The surface covered by the binder was mostly helical, with a hydrophobic patch at one end, a charged patch at the other and a strand edge alongside. It belonged to a stress-response A/B barrel domain-containing protein from Agaricomycetes, and the binder was an antibody Fv. All structures and binding effects described here were computed, not measured in a laboratory.

Target: MGIYHIVLIKFTAGTADEEIERWKEAALGLQEKIPVIKKVEVGKKIPHPFDQGWDNAVIFHFGGVDEMQSYFPHHEHIAYQKAFSSIIQDRLCFDFDVE

Starting Fv: VH: EVKLEESGGGLVQPGGSMKLSCAASGFTFRFGFWDWVRQSPEKGLEWVAEIGKDMYFIAIHYAESVKGRFTVSRDDSKSSVYLQMNSLRAEDTGIYYCSGKALNYWGQGTLVTVSA VL: QVVLTQSPGIMSASPGEKVTITCSASSSVSYNYWFQQKPGTSPKLWIYSTDFLASGVPARFRGSGSGTSYSLTISRMEAEDAATYYCQQFTSAEITFGGGTKLEIK

Structure prediction before any mutation:
């Protein structure tokens, strides 16, 4: 049982690979800073003709909806979002419950 | 092209009120952080207020110097953010910038002068 | 609240000189930002996330640092680099700017 908060990322044009790797490290680091996060997964995009220009994804796993909702206003989450605003052009968020 | 345009500045007496507006175009306004930053010769750049929106909540923060006097708000249908300023003081004088995407984009600023 | 202290407040440099501007934080921060401002214009994001150059910023600029100590370096001063530079960082609930460093060309 659990909630998956799935975030697709479109990076700002011209973003260097080193900037993307620092983003990946920071996203993974949220798992240690925010106790309600059960796991963070981020990886390497496998190119797909139907990806519609989305560049990567991060997946957050929570125990329930209340835990996920407590994550959004968490000060470490807000700091993370501000720190990487320069490289994030757009996001698509998809949440679902795995019974 | 991203464009931010502030308006509503002018001359106001101490204790008075004023509302600043910032209209945005050229990027998605639904997410992210918007800031008001002011500038004076005495203090340089000084952050004033922030309004951010995420999927389930709105985050609002104020500098200690303006808490209780200033109110930031947003109207997504007009791609705009606002700063309501009450109980104005001489030290609130400055150029007020609207900034988007957590300080990535800046408007040209609007001058607020608080003087008897 | 984190206080950012910039040093020096004002400096001059001749063309071709190396310039270093420092930003000291009162407590540890994760990332540091720099803004350039010329008279009569708005601030521009110059360096973000400590060491990445914003779009259009010349390669002679470099950001560095960690913890409480950060710097902006210009490897070879040029006349167009004369401006005021502000360091900045985020706290969880606040944004903090340094007092600025006015850099003049000799």
């Amino acid at each position: 049982m659990g909630i998956y908060h799935i975030v697709l990322i479109k990076f700002t044009a011209g973003t260097a690979d080193e900037e993307i790797e620092r983003w990946k490290e920071a996203a993974l680091g949220l798992q240690e800073k925010i106790p309600v996060i059960k796991k963070v997964e981020v990886g390497k995009k496998i190119p797909h003709p139907f990806d519609q220009g989305w560049d990567n994804a991060v997946i957050f796993h929570f125990g329930g909806v209340d835990e996920m909702q407590s994550y959004f206003p968490h000060h470490e989450h807000i700091a993370y979002q501000k720190a990487f605003s320069s490289i994030i052009q757009d996001r698509l968020c998809f949440d679902f419950d795995v019974e | 092209e991203v464009k931010l345009e502030e308006s509503g500045g002018g001359l106001v007496q101490p204790g008075g009120s004023m509302k600043l507006s910032c209209a945005a175009s050229g990027f998605t306004f639904r997410f992210g952080f918007w800031d008001w930053v002011r500038q004076s010769p005495e203090k340089g750049l000084e952050w004033v207020a922030e309004i951010g929106k995420d999927m389930y909540f709105i985050a609002i923060h104020y500098a200690e110097s303006v808490k209780g006097r200033f109110t930031v708000s947003r109207d997504d249908s007009k791609s705009s953010v606002y700063l309501q300023m009450n109980s104005l003081r001489a030290e609130d004088t400055g150029i007020y910038y609207c900034s988007g995407k957590a300080l990535n984009y800046w408007g040209q600023g609007t001058l607020v002068t608080v003087s008897a | 609240q984190v206080v950012l202290t910039q040093s020096p407040g004002i400096m001059s440099a001749s063309p071709g000189e190396k310039v270093t501007i420092t930003c000291s934080a009162s407590s540890s921060v994760s990332y540091n930002y720099w803004f350039q401002q010329k008279p009569g214009t708005s601030p521009k994001l110059w360096i973000y996330s400590t060491d990445f150059l914003a779009s259009g910023v010349p390669a002679r600029f470099r950001g560095s640092g960690s913890g409480t100590s950060y710097s902006l370096t210009i490897s070879r001063m040029e006349a167009e680099d004369a401006a005021t530079y502000y360091c900045q960082q985020f706290t969880s609930a606040e944004i903090t700017f340094g007092g600025g460093t006015k850099l003049e060309i000799k």

Numbering is sequential along each chain. HC and LC mark the binder's heavy and light chains, and unprefixed residues belong to the target. Each step mutated the template, the best design up to that point.

Step 1 was HC Asp54→Tyr + LC Phe52→Ile. The CDR-H2 aspartate had bonded to Gln81 and Arg91, and the CDR-L2 phenylalanine had rested on Glu18, Glu19 and Arg22. Predicted binding was essentially unchanged, and the template was retained. The tyrosine hydrogen-bonded to His5 and lay against Phe72, His77, Gln81 and Arg91, while the isoleucine lost Glu18. Broader packing may have offset the missing salt bridge.

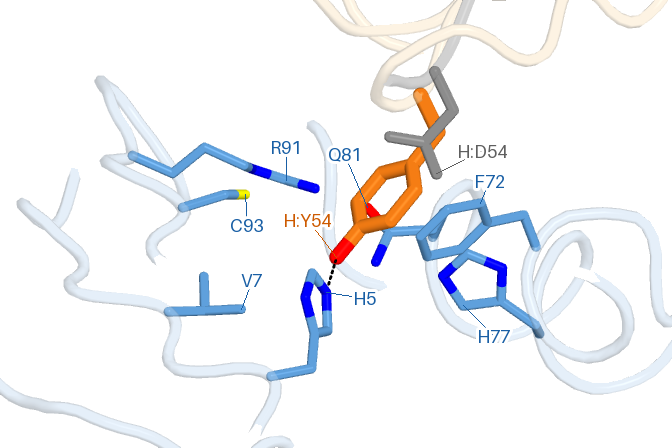
HC Asp54→Tyr is shown near His5, Phe72, Gln81 and Arg91, with the old side chain gray, the new one orange and target residues blue. In every panel, a dashed line is a polar contact in that particular model; the description keeps to bonds found in a majority of the models.

Step 2 combined HC Phe31→Gln + HC Met55→Glu + HC Phe57→Ile + LC Phe90→Gln. In that order, the old residues had grazed Arg91, touched Phe72 and Cys93, covered Phe72, Pro73 and Ile78, and leaned on Lys82. The variant was expected to be a stronger binder and became the template. HC Gln31 hydrogen-bonded to Arg91, and LC Gln90 stayed against Lys82. HC Ile57 made no lasting contact, but HC Ile58 took over Phe72 and Pro73. HC Glu55 kept Phe72, although close to the like-charged Asp95. Polar groups plausibly suited the two basic residues better than phenyl rings, but no mutation was isolated.

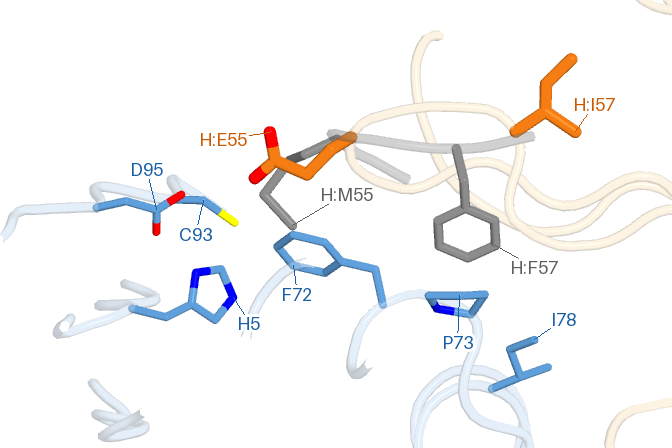
HC Met55→Glu and HC Phe57→Ile are shown with Phe72, Pro73, Ile78 and Asp95.

Step 3 introduced HC Asn104→Leu + LC Tyr31→Phe + LC Phe52→Tyr + LC Ser92→Gly. The CDR-H3 asparagine had hydrogen-bonded to Ser86. LC Tyr31 had touched Ala83, LC Phe52 the charged patch around Arg22, and LC Ser92 both His75 and Ile78. Predicted binding was sharply reduced, and the set was discarded. The Fv could not be placed reliably on the target, so no contacts were available to explain the loss.

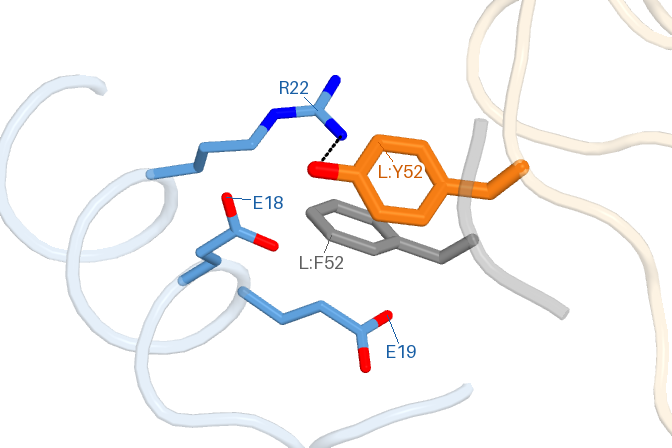
LC Phe52→Tyr is shown beside Glu18, Glu19 and Arg22.

In step 4, HC Asn104→Gly + LC Asp51→Glu + LC Gln90→Trp + LC Ser92→Gln altered the Ser86 hydrogen bond, a salt bridge to Arg22, and the CDR-L3 contacts with Lys82, His75 and Ile78. The combination was predicted to weaken binding greatly and was dropped. The glycine left Ser86, and the longer glutamate only brushed Arg22. The tryptophan still met Lys82 and the glutamine His75, but LC Thr91 lost its backbone hydrogen bond to Lys82. Losing several polar anchors together probably accounted for the decline.

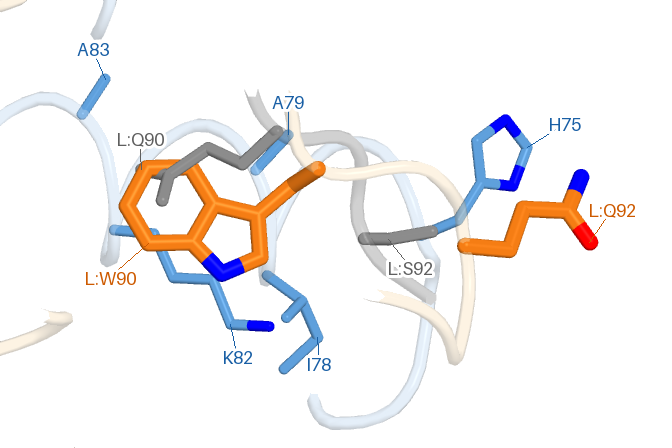
LC Ser92→Gln and LC Gln90→Trp are shown with His75, Ile78 and Lys82.

Step 5, HC Asp54→Gln + HC Asn104→Gln, lengthened the side chains bonded to Gln81 and Ser86, respectively. A much weaker binder was expected, so the template stood. Both hydrogen bonds disappeared, as did one from HC Tyr56 to the Gln69 backbone. Glutamine can form such bonds, but its extra carbon may have misplaced the amide.

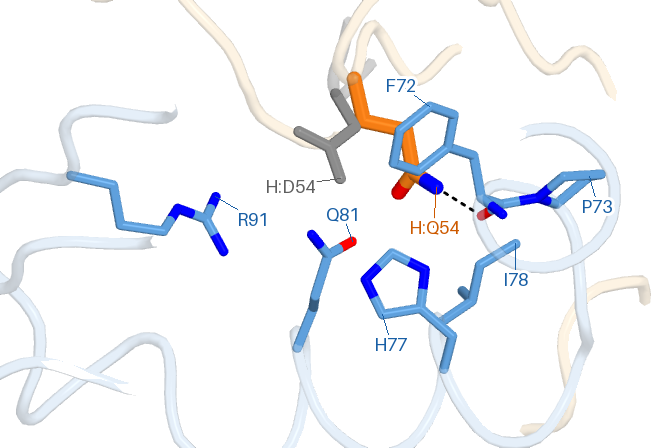
HC Asp54→Gln is shown near Phe72, Gln81 and Arg91.

Step 6 comprised HC Ile57→Gly + HC Ile58→Tyr + HC Asn104→Gln + LC Ala93→Glu. HC Ile58 had covered Phe72, Pro73 and Ile78, and HC Asn104 had held Ser86, while the other two had no persistent partner. Predicted binding was again greatly reduced, and nothing was kept. The glutamine touched Ser86 without bonding, the other new residues stayed clear of the target, and the HC bonds to Gln81 and Gln69 were lost. Uncovering the hydrophobic patch was a likely cost, perhaps compounded by a glycine loosening CDR-H2.

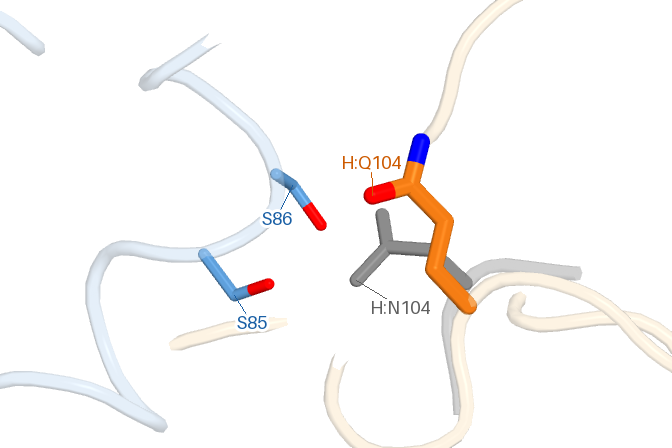
HC Asn104→Gln is shown beside Ser85 and Ser86.

Step 7 was HC Phe33→Tyr + HC Tyr56→Trp + HC Lys101→Leu + LC Tyr48→Trp. HC Phe33 had lain against Ile78, Gln81 and Lys82. The others had hydrogen-bonded, respectively, to the Gln69 backbone, the Ser85 and Ile88 backbone, and Glu19. These mutations were predicted to weaken binding and were not retained. HC Tyr33 gained a bond to Gln81, but the other three side-chain bonds vanished, and the Fv shifted, taking HC Ile58 off Phe72 and Pro73. Added hydrophobic surface apparently did not replace the polar contacts.

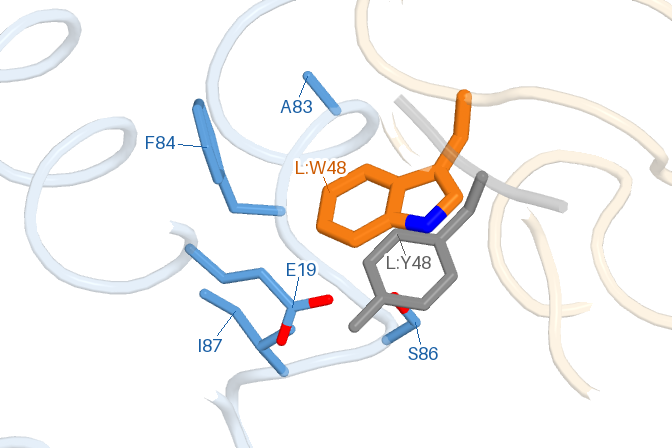
LC Tyr48→Trp is shown with Glu19, Phe84, Ser86 and Ile87.

Step 8 paired HC Glu55→Asn + HC Ala102→Val. The glutamate had touched Phe72 while lying near Asp95, and the CDR-H3 alanine had touched Lys82. Predicted binding was improved, and this design became the template. The asparagine kept Phe72 without the charge conflict, the valine reached both Lys82 and Ser85, and LC Gln90 now hydrogen-bonded to the Lys82 backbone. Relieved repulsion and fuller packing were both plausible causes and could not be separated.

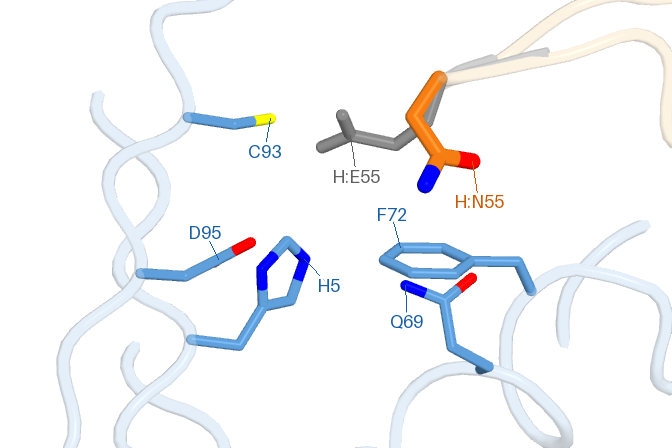
HC Glu55→Asn is shown near Gln69, Phe72 and Asp95.

Step 9 brought HC Phe33→Trp + HC Asp54→Pro + HC Lys101→Arg + LC Tyr31→Asp. In order, these residues had contacted Ile78, Gln81 and Lys82; Phe72, Gln81 and Arg91; Ser85 and Ile88; and Ala83. The result was expected to be a weaker binder and was set aside. The tryptophan hydrogen-bonded to Gln81, and the arginine to Thr12, Ser85 and Ser86. However, the proline touched only Ile78, the aspartate left the target, and HC Ile58 lost Phe72. Disruption of CDR-H2, including its Arg91 salt bridge, may have outweighed the new bonds.

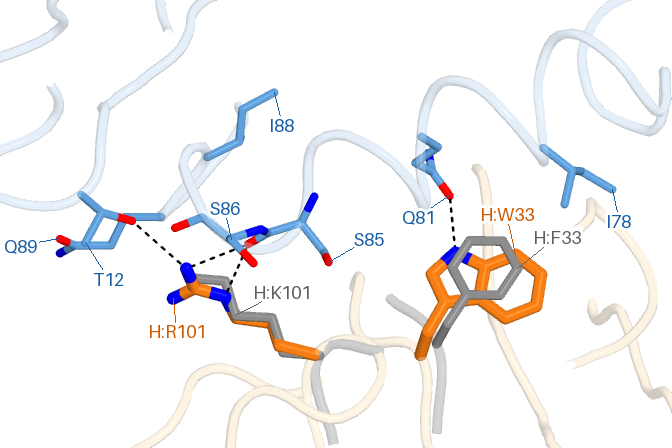
HC Lys101→Arg and HC Phe33→Trp are shown with Thr12, Ile78, Gln81 and Ser85.

Step 10, HC Asn104→Gln + LC Ser92→Ala, changed the partner of Ser86 and a serine nestled against His75, Ile78 and Ala79. Predicted binding was about the same, leaving the template in place. The alanine kept all three contacts, while the glutamine only skimmed Ser85 and Ser86. The Ser86 bond thus seemed dispensable here, which suggested that the accompanying mutations mattered in steps 5 and 6.

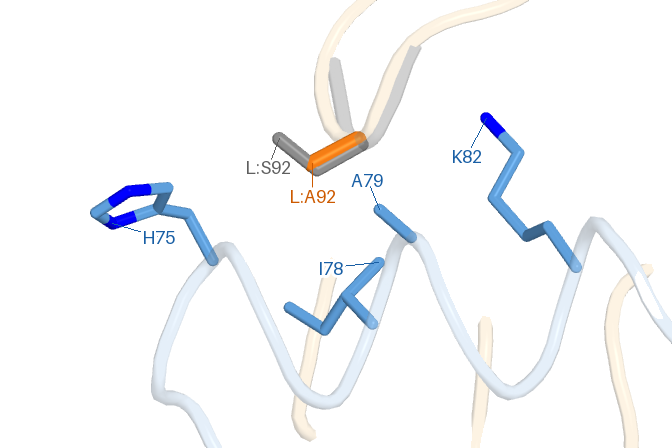
LC Ser92→Ala is shown among His75, Ile78 and Ala79.

Step 11 was LC Ser92→Ala + LC Ala93→Ser, involving the same serine and a neighbor in marginal contact with Lys82. The exchange left predicted binding unchanged and was not adopted. The alanine retained His75 and Ile78, and the new serine remained peripheral. LC position 92 appeared not to need a hydroxyl.

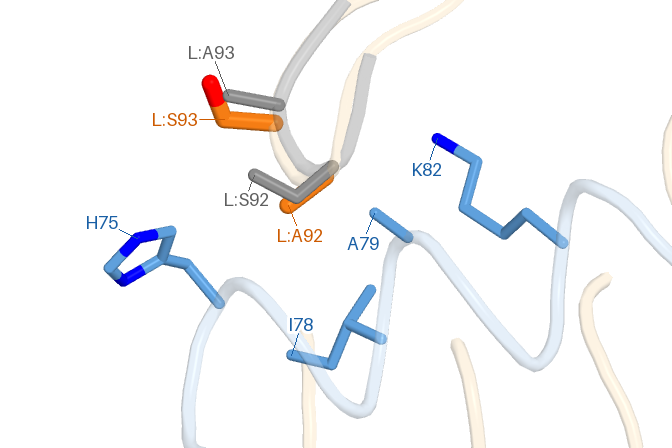
LC Ser92→Ala and LC Ala93→Ser are shown with His75, Ile78 and Lys82.

Step 12 combined HC Arg30→His + HC Tyr56→Ser + LC Ser92→Trp + LC Ile95→Trp. The arginine had no stable contact, the tyrosine had engaged Gln69 and Phe72, the serine had met His75, Ile78 and Ala79, and the isoleucine had grazed Lys82. This set was predicted to weaken binding severely and was rejected. Neither new HC residue engaged the target, and HC Glu50 packed less against Lys82. Both tryptophans largely kept their predecessors' contacts, so crowding in CDR-L3 was only a possible explanation.

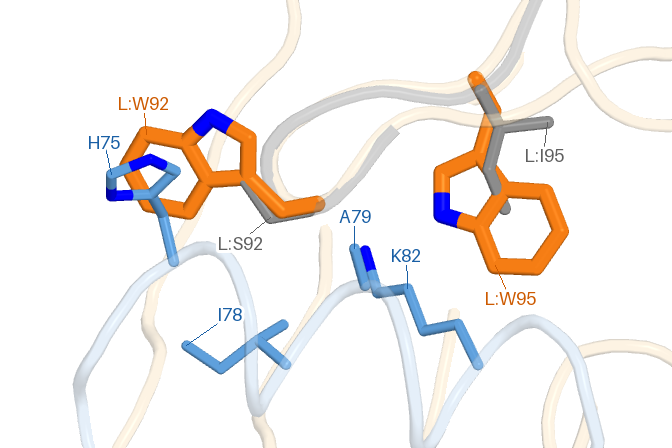
LC Ser92→Trp and LC Ile95→Trp are shown near His75, Ile78 and Lys82.

In step 13, HC Tyr56→Val + LC Tyr31→Asp replaced one tyrosine contacting Gln69 and Phe72 and another contacting Ala83. No appreciable change in binding was predicted, and the template was kept. Neither replacement maintained contact with the target, suggesting that both rings contributed little.

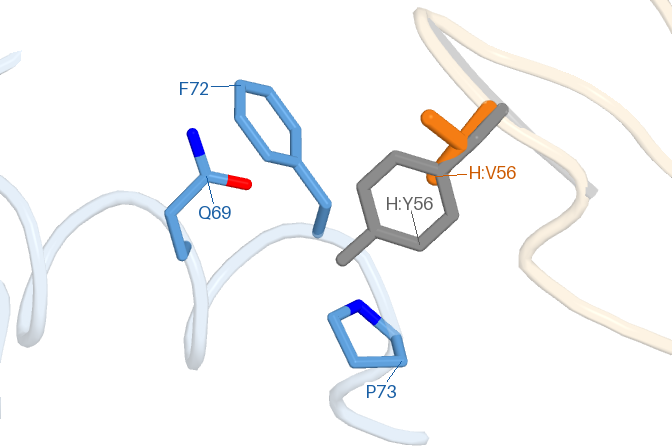
HC Tyr56→Val is shown beside Gln69, Phe72 and Pro73.

Step 14, HC Tyr56→Val + LC Phe52→Tyr, changed the same HC tyrosine and the ring lying on Glu18, Glu19 and Arg22. This variant was expected to be a far weaker binder and was discarded. The valine again made no contact, while the new tyrosine traded Glu18 for Ala16 and hydrogen-bonded to Arg22. Because the valine had been tolerated in step 13, suspicion fell on LC Tyr52, also present in step 3. Its contacts did not explain the loss.

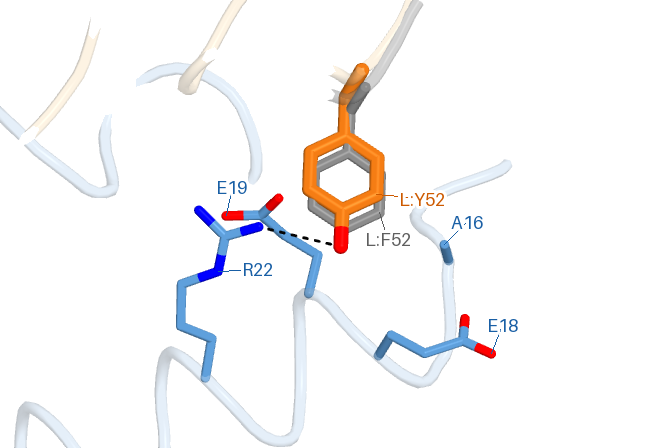
LC Phe52→Tyr is shown with Ala16, Glu18, Glu19 and Arg22.

Step 15 was LC Tyr31→Arg + LC Ser92→Gly, at positions facing Ala83 and the His75, Ile78 and Ala79 cluster. Predicted binding was greatly reduced, and the template stayed. The arginine still touched Ala83, but the glycine left the cluster, and LC Gln90 and LC Thr91 lost their hydrogen bonds with Lys82. A more flexible CDR-L3 was a likely cause, although the added positive charge was not excluded.

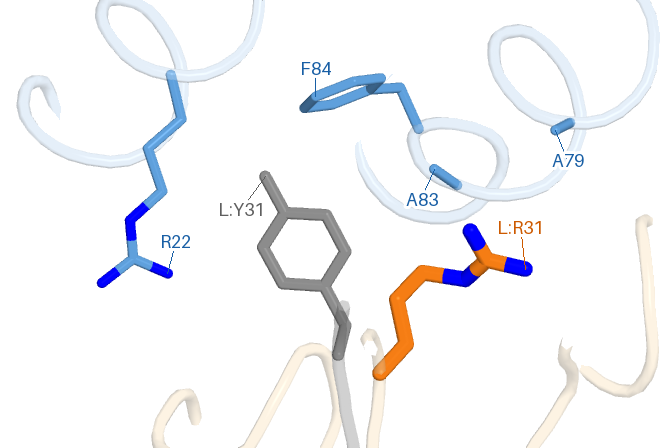
LC Tyr31→Arg is shown near Arg22, Ala83 and Phe84.

The best design overall was that of step 8, which carried HC Phe31→Gln + HC Met55→Asn + HC Phe57→Ile + HC Ala102→Val + LC Phe90→Gln. It had a confidently modelled interface and was expected to be a stronger binder than the starting Fv.

Final Fv: VH: EVKLEESGGGLVQPGGSMKLSCAASGFTFRQGFWDWVRQSPEKGLEWVAEIGKDNYIIAIHYAESVKGRFTVSRDDSKSSVYLQMNSLRAEDTGIYYCSGKVLNYWGQGTLVTVSA VL: QVVLTQSPGIMSASPGEKVTITCSASSSVSYNYWFQQKPGTSPKLWIYSTDFLASGVPARFRGSGSGTSYSLTISRMEAEDAATYYCQQQTSAEITFGGGTKLEIK

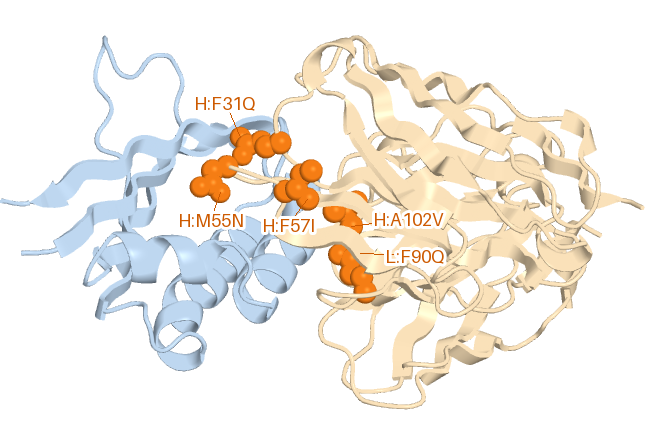
The final complex is shown with the target pale blue, the binder pale orange and side chains differing from the start as orange spheres.

For this target, the predictions favored surrounding Lys82 with an acid (HC Glu50), hydrophobic side chains (HC Phe33 and HC Val102) and hydrogen-bond partners (LC Gln90 and LC Thr91). They favored aliphatic cover for Phe72, Pro73 and Ile78 (HC Ile58), polar partners for Arg91 and Gln81 (HC Gln31 and HC Asp54), and a neutral residue near Asp95 (HC Asn55). The best model also placed HC Lys101 at the Ile88 backbone, LC Tyr48 at Glu19, and LC Asp51 and LC Phe52 at Arg22. LC position 92 suited serine or alanine, while HC position 56 and LC position 31 tolerated some smaller residues.

The predictions disfavored glycine or bulky residues at LC position 92, tyrosine at LC position 52, glutamine or proline at HC position 54, and trading several polar anchors for hydrophobic bulk. Because every step changed more than one residue, these preferences remained inferences.